Our target was the UPF0223 protein GCM10007971_20360, from Bacilli.

Here is the target sequence: MSYSYPIDETWSQQEIVDVVNFFNLIEQAYENQVRRDDIIALYRRFKEIVPSKSEEKQLFATFTKASGYAPYPVVKQARNPEVKNIRM

And here is the starting minibinder: HNEPRNRLGLTPAEVARERKRLFHELQEARMRHQELRRQGAPRADIDAAWRRVEQIMAGFLAQ

Computed backbone of the complex, before any changes:
């Protein structure tokens, strides 16, 4: 089953690309595995694009409702520098 | 009234239309990639679908 990412069309083109890549990495973490460094880099970028925690929570909740994947557990694992790869 | 043009020669209205078109294509290509993953398609097909997403994103950034 396919679903849309919760993307704001008013973002710059680079911001849209960065958020698409972030959500794709979240999916890969649940379906296969991803590098910790990639998650950290794209989540840091996501926070620059969406600095409001309230908006971040709303976007993540929308993504989870559509996909069944929760981004915060992936981000939490990525904070451990001894982890090289994340597989949920 | 003359509309200003960007460095690619496009008016603001033309930029907005192309941006909406590319945004739609991006979502469609990304959803096709999701569909192939969920169907268990051959890895080559999944990889090609993601390359299509990357190609659209590259065109998006060229705007």
């Amino acid at each position: 089953m396919s679903y849309s990412y919760p993307i704001d069309e008013t973002w710059s083109q680079q911001e849209i690309v960065d958020v698409v890549n972030f959500f794709n990495l979240i999916e890969q973490a649940y379906e296969n595995q991803v590098r910790r460094d990639d998650i950290i880099a794209l989540y840091r970028r996501f926070k620059e694009i969406v600095p409001s925690k309230s908006e971040e929570k709303q976007l993540f909740a929308t993504f989870t409702k559509a996909s069944g994947y929760a981004p915060y557990p992936v981000v939490k694992q990525a904070r451990n520098p001894e982890v090289k790869n994340i597989r949920m | 009234h003359n509309e200003p043009r960007n460095r690619l020669g496009l008016t603001p209205a033309e930029v907005a239309r192309e941006r909406k078109r590319l945004f739609h294509e991006l979502q469609e290509a990304r959803m096709r990639h999701q569909e192939l993953r969920r169907q268990g398609a051959p890895r080559a097909d999944i990889d090609a679908a993601w390359r299509r997403v990357e190609q659209i994103m590259a065109g998006f950034l060229a705007q």

All the structures and binding effects that follow, however plausible, were computed and not measured.

The first trial made two substitutions in the binder's first helix, F23Y and R37G. F23 had rested against the target's I7, E9 and I16, while R37 had formed salt bridges with its E27 and E31. Compared with the starting design, this binder showed a predicted loss of affinity. It could not be placed reliably on the target. An added hydroxyl in a partly nonpolar site could have been responsible, as could the lost charge or glycine's tendency to loosen a helix.

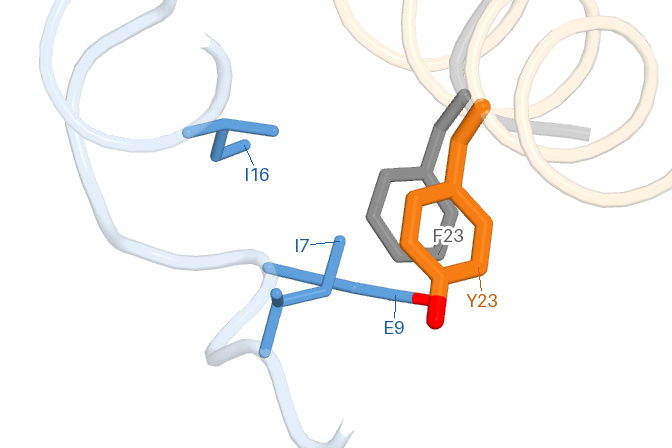
Here is F23Y beside the target's I7, E9 and I16, with the old side chain gray, the new one orange and target residues blue. Dashes in these pictures mark polar contacts in a single prediction; the text follows the consensus of the predictions, so the two can differ.

The second trial paired L26A with R30K. L26 had only grazed the target's I16 and V20, whereas R30 had hydrogen-bonded to the backbone of target Y3 and lain against S4 and Y5. The mutant was expected to bind far less avidly than the best design so far. No dependable bound structure emerged. Alanine may have removed useful bulk, or lysine may have lacked the flat surface of arginine's tip.

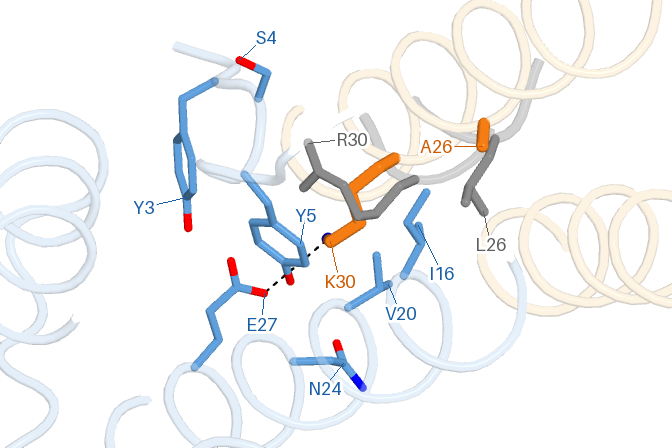
L26A and R30K appear with target residues including Y3, S4, Y5, I16 and V20.

Next came Q34R, further along the first helix. The glutamine had hydrogen-bonded to the target's E27 and to the backbone of its Y3. As modeled, the substitution left binding about the same, and it was not kept. The arginine reached toward target A66 and S67 instead, bonding to the A66 backbone, while the binder's R30 and R38 lost their hydrogen bonds to the target's N-terminus. Gains and losses may have canceled.

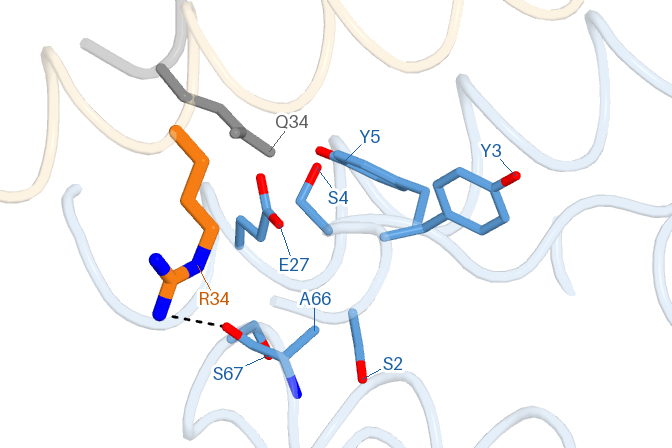
This is Q34R amid the target's Y3, E27, A66 and S67.

The fourth trial made F60L in the binder's second helix, where the ring had touched target Q13 and I16. The prediction was a probably neutral change, so the starting design stayed. Leucine held on to Q13 alone, which suggests that the ring's contact with I16 had been worth little.

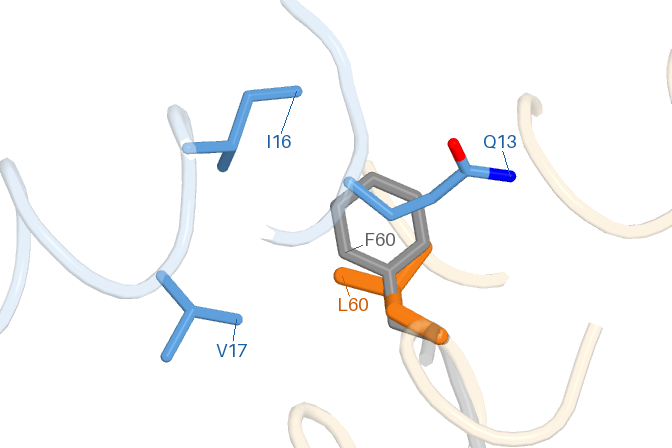
F60L is shown with the target's Q13, I16 and V17.

The fifth trial was F23P, replacing the ring that sat against target I7, E9 and I16. Relative to the best design so far, this binder showed a large computed loss of affinity. Its position on the target was uncertain. Proline both removes the aromatic surface and breaks a helix's backbone hydrogen bonding, and either could have hurt.

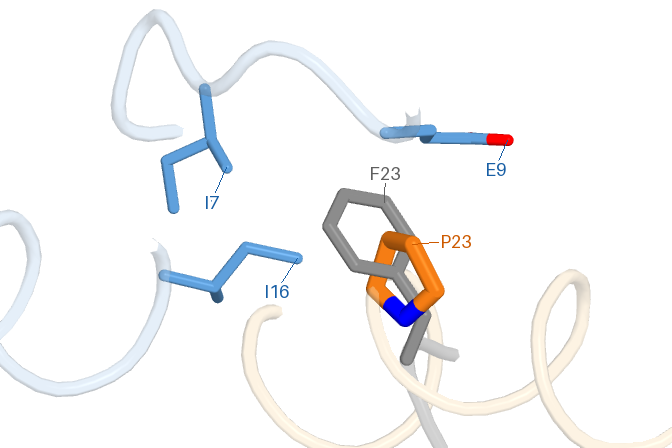
F23P is overlaid on the earlier design's pose, beside target I7, E9 and I16.

The sixth trial changed two neighbors, with R37Y and R38L. R37 had paired with the target's E27 and E31, and R38 had bonded to the backbone of target M1. The mutant was predicted to bind much less avidly than the best design so far. There was no trustworthy complex to inspect, but removing two positive charges near an acidic patch is a plausible cause.

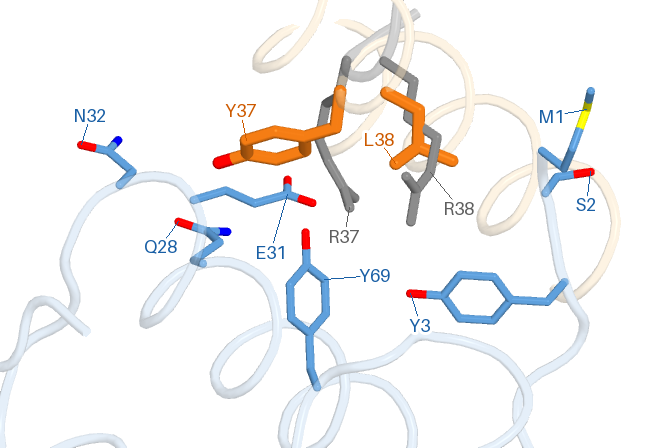
Here are R37Y and R38L, with target residues including M1, Y3, E31 and Y69.

The seventh trial combined Q34I and M57W. Q34 had bonded to target Y3 and E27, and M57, on the second helix, had covered target V17 and V20. In the model, the pair appeared to impair binding severely. No clear binding mode was found. Tryptophan may have been too bulky for the two valines, or the β-branched isoleucine may have sat poorly in its helix.

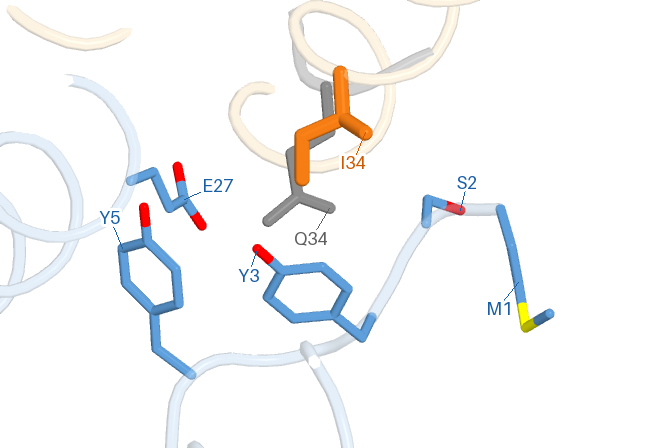
Q34I is overlaid on the earlier design's pose, near target Y3, Y5 and E27.

The eighth trial made R19H together with F60L. R19, on the first helix, had hydrogen-bonded to target Q13 and to the loop backbone at E9 and W11, while F60 had touched Q13 and I16. The prediction was probably a far better binder, and both substitutions were carried forward. Histidine kept the bonds to E9 and Q13, gave up W11 and settled against Q13. The binder's K20, F23 and Q27 also gained contacts with target E9, D8 and I7, respectively. Since F60L alone had been neutral, R19H was the likely driver, perhaps because a shorter side chain let the helix lie closer to the loop.

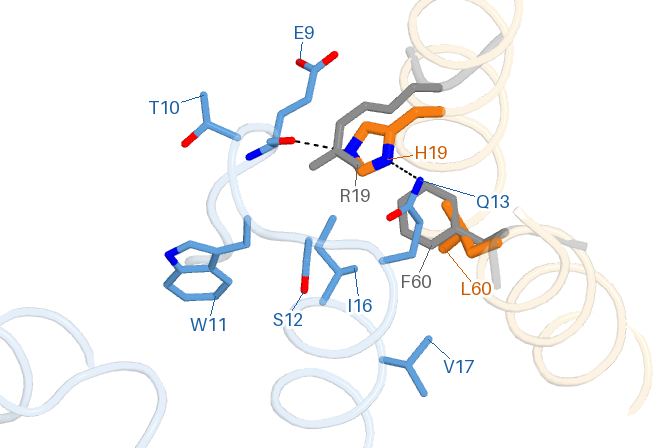
R19H and F60L appear with target residues including E9, W11, Q13 and I16.

On that new background, the ninth trial tried R37A and L61N. R37 had still bridged to target E27 and E31, and L61, on the second helix, had leaned on target Q14 and V17. Against the best design so far, this binder showed a steep drop in predicted affinity. It had no reliable placement. The pair removed a charge at one end of the interface and a nonpolar contact at the other, and their costs could not be separated.

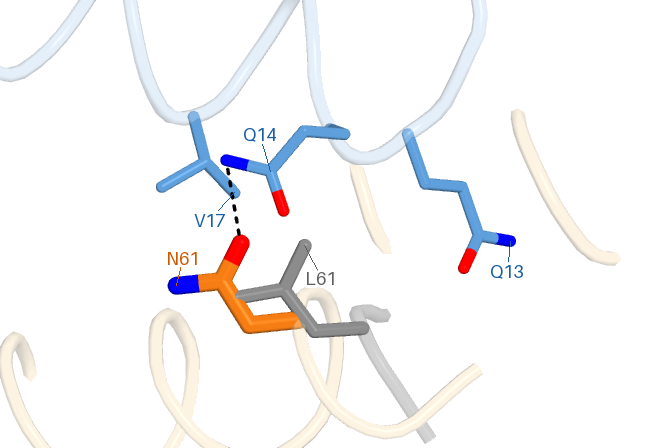
This is L61N beside the target's Q13, Q14 and V17.

The tenth trial brought V15I and Q27R to the first helix. V15 had scarcely reached target Q13, while Q27 had touched target S4 and I7 and bonded to the Y5 backbone. The mutant was expected to bind far more weakly than the best design so far. Its contacts could not be established. A long, charged arginine beside the nonpolar I7 seems the likelier culprit, though neither substitution was tested alone.

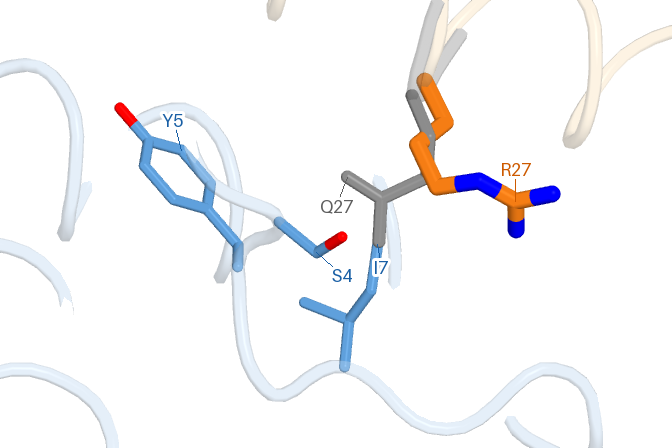
Q27R is overlaid on the earlier design's pose, with target S4, Y5 and I7.

The eleventh trial joined R30H to R37E. R30 had bonded to the target's Y3 backbone and lain against its Y5 and V20, and R37 had paired with its E27 and E31. As modeled, these substitutions appeared to impair binding. The binder took up a different position, with H30 touching target V17 and bonding to N21, and E37 finding no lasting partner. Repulsion between E37 and the target's two glutamates may have driven the shift.

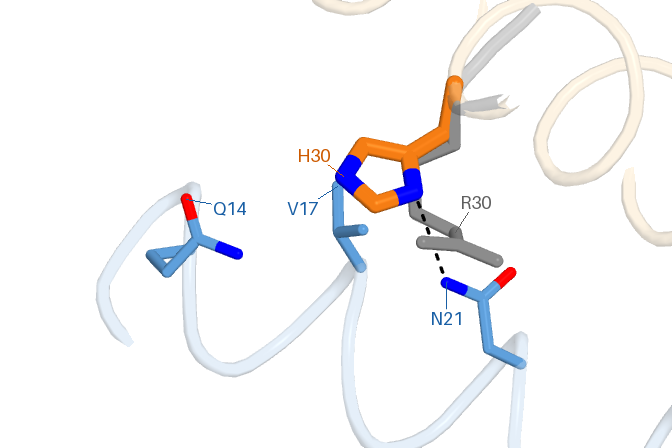
R30H is shown near target Q14, V17 and N21, with the old binder overlaid on the new pose.

The twelfth trial made R30F alone, again replacing the arginine that had met target Y3, Y5 and V20. This was computed to be a probably neutral change, and it was not retained. The ring lay against target P6. The binder's Q27 lost its bond to Y5, but its H33 gained one to target E27, and its R37 and W50 picked up target Y69 and V20. So a positive charge at position 30 seemed dispensable, at least with a large, flat replacement.

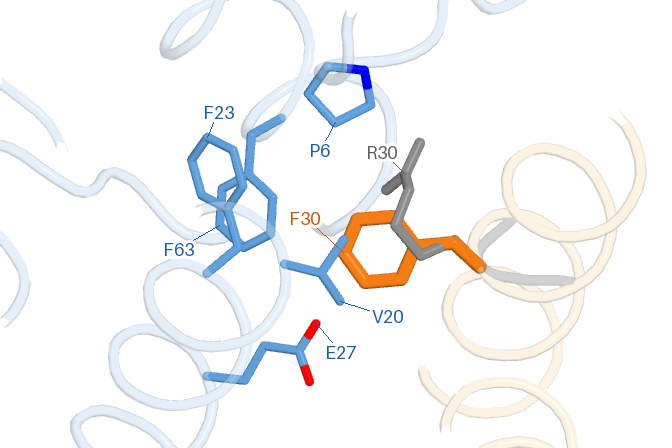
R30F is shown near target P6, V20 and E27, with the old binder overlaid on the new pose.

The thirteenth trial was F23V. By then the binder's F23 spanned target I7, D8, E9 and I16. The mutant was predicted to bind less avidly than the best design so far. Valine reached only I16, and the binder's K20 lost touch with E9. It was apparently too small to link the target's loop with the adjoining helix.

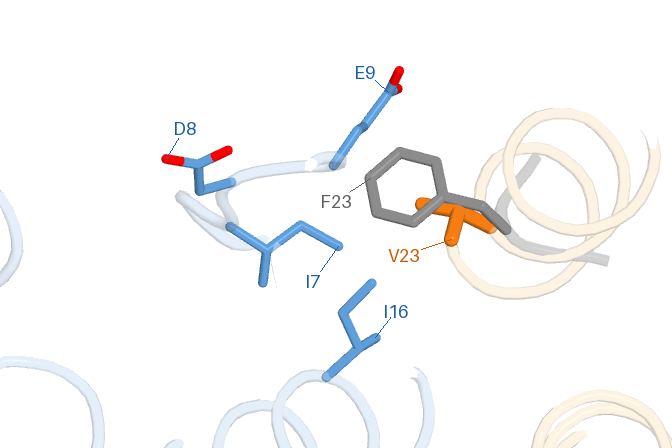
Here is F23V with the target's I7, D8, E9 and I16.

The fourteenth trial combined Q27V and R37K. Q27 had touched target S4 and I7 and bonded to the Y5 backbone, and R37 had bridged to target E27 and E31. In the model, the pair appeared to enhance binding greatly, and both were kept. Valine touched only I7, lysine preserved both salt bridges while also lying against E31, and the binder's W50 gained target V20. A nonpolar partner may have suited I7, or lysine may have fitted the acidic patch more neatly.

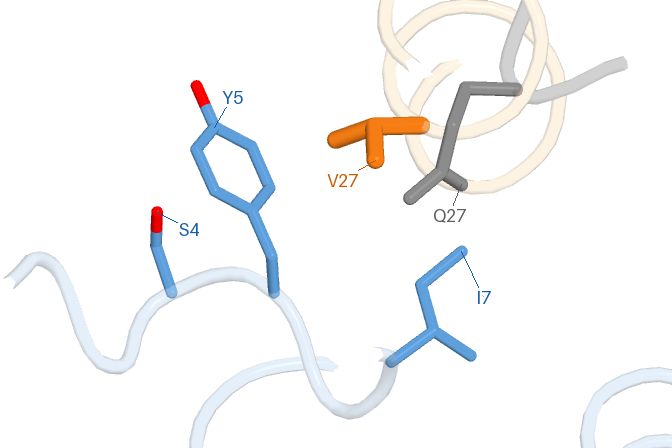
Q27V appears beside the target's S4, Y5 and I7.

The fifteenth trial put F23W at the site formed by target I7, D8, E9 and I16. The prediction was probably a far worse binder. Tryptophan kept the three loop contacts and even bonded to the I7 backbone, but it lost I16. The larger ring apparently could not fit against loop and helix together, and an extra hydrogen bond did not make up for that.

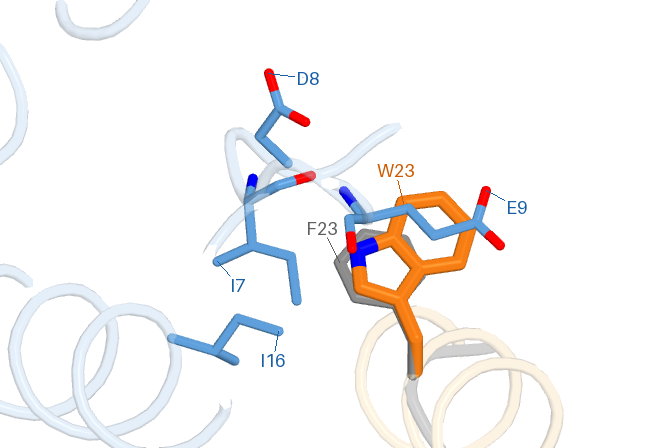
This is F23W with the target's I7, D8, E9 and I16.

The sixteenth trial made V27Q and Q34L. V27 had touched target I7, and Q34 had bonded to target E27 and rested on S67. Compared with the best design so far, this binder showed essentially no change in predicted affinity, and it was set aside. Q27 regained its bond to the Y5 backbone, and L34 nestled among target Y5, E27, A66 and S67. The binder's M31 gained target S4, while its W50 lost V20. Either K37 had supplied much of the earlier gain, or L34 compensated for the missing valine.

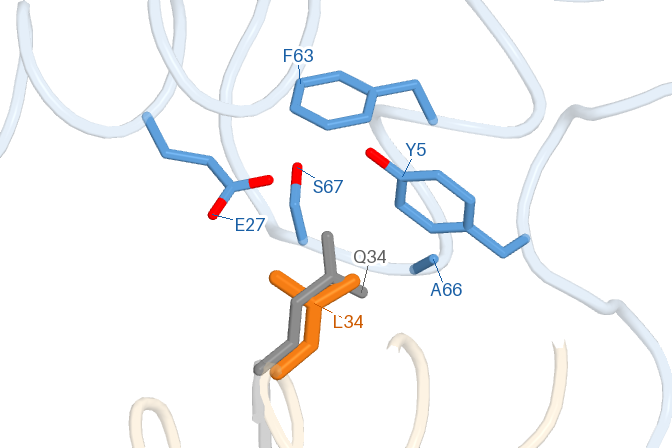
Q34L is shown among the target's Y5, E27, F63, A66 and S67.

The seventeenth trial made Q63L at the binder's C-terminus, just beyond the second helix, where glutamine had only brushed target Q13. The mutant was expected to bind more avidly than the best design so far, and it was adopted. Leucine made fuller contact with Q13, plausibly by covering the nonpolar stretch of that side chain.

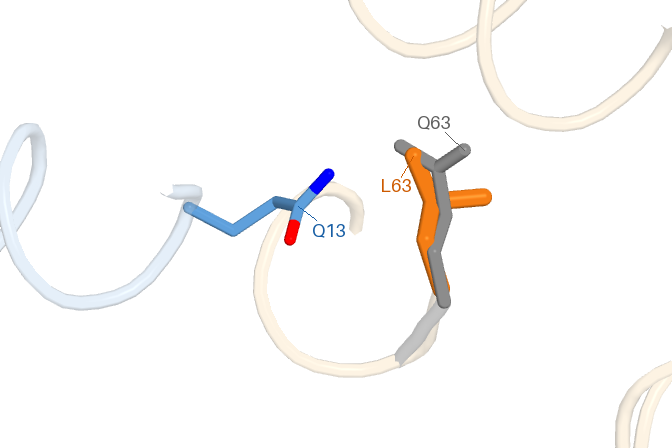
Here is Q63L next to the target's Q13.

That design, carrying R19H, Q27V, R37K, F60L and Q63L, was the best overall. Its interface was modeled with confidence, and it was predicted to bind far better than the start.

Here is its sequence: HNEPRNRLGLTPAEVAREHKRLFHELVEARMRHQELKRQGAPRADIDAAWRRVEQIMAGLLAL

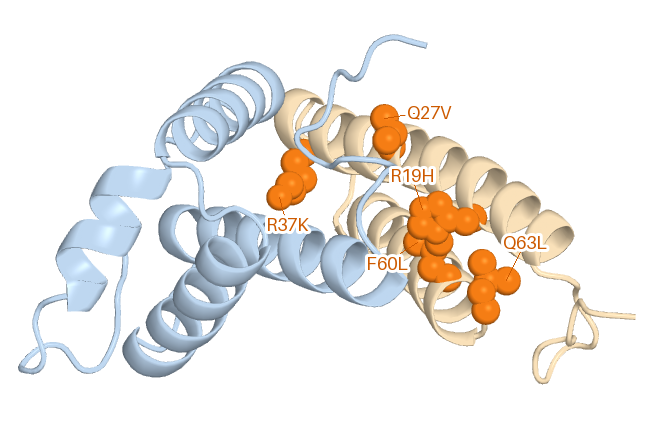
The whole final complex has the target in pale blue, the binder in pale orange and the side chains that differ from the start as orange spheres.

So what does this target want from a binder? Along the target's loop from I7 to E9 and the helix after it, the predictions favored histidine at binder position 19, bonding to E9 and Q13, and phenylalanine at 23, reaching both the loop and I16. Opposite the target's E27 and E31, they favored a positive charge at 37. Lysine there did best alongside valine at 27, and every variant without that charge fell back, although each carried a second substitution.

Along the target's helix from Q13 to N24, the favored design presented the largely nonpolar W50, M57, L60, L61 and L63, of which only L63 had its benefit isolated. Binder positions 30, 34 and 60 allowed some latitude, accepting phenylalanine, arginine and leucine, respectively.

The predictions argued most directly against valine, tryptophan or proline at 23. With less certainty, because these came in pairs, they also argued against tyrosine at 23, alanine at 26 with lysine at 30, arginine at 27, a neutral or acidic residue at 37, tryptophan at 57 and asparagine at 61.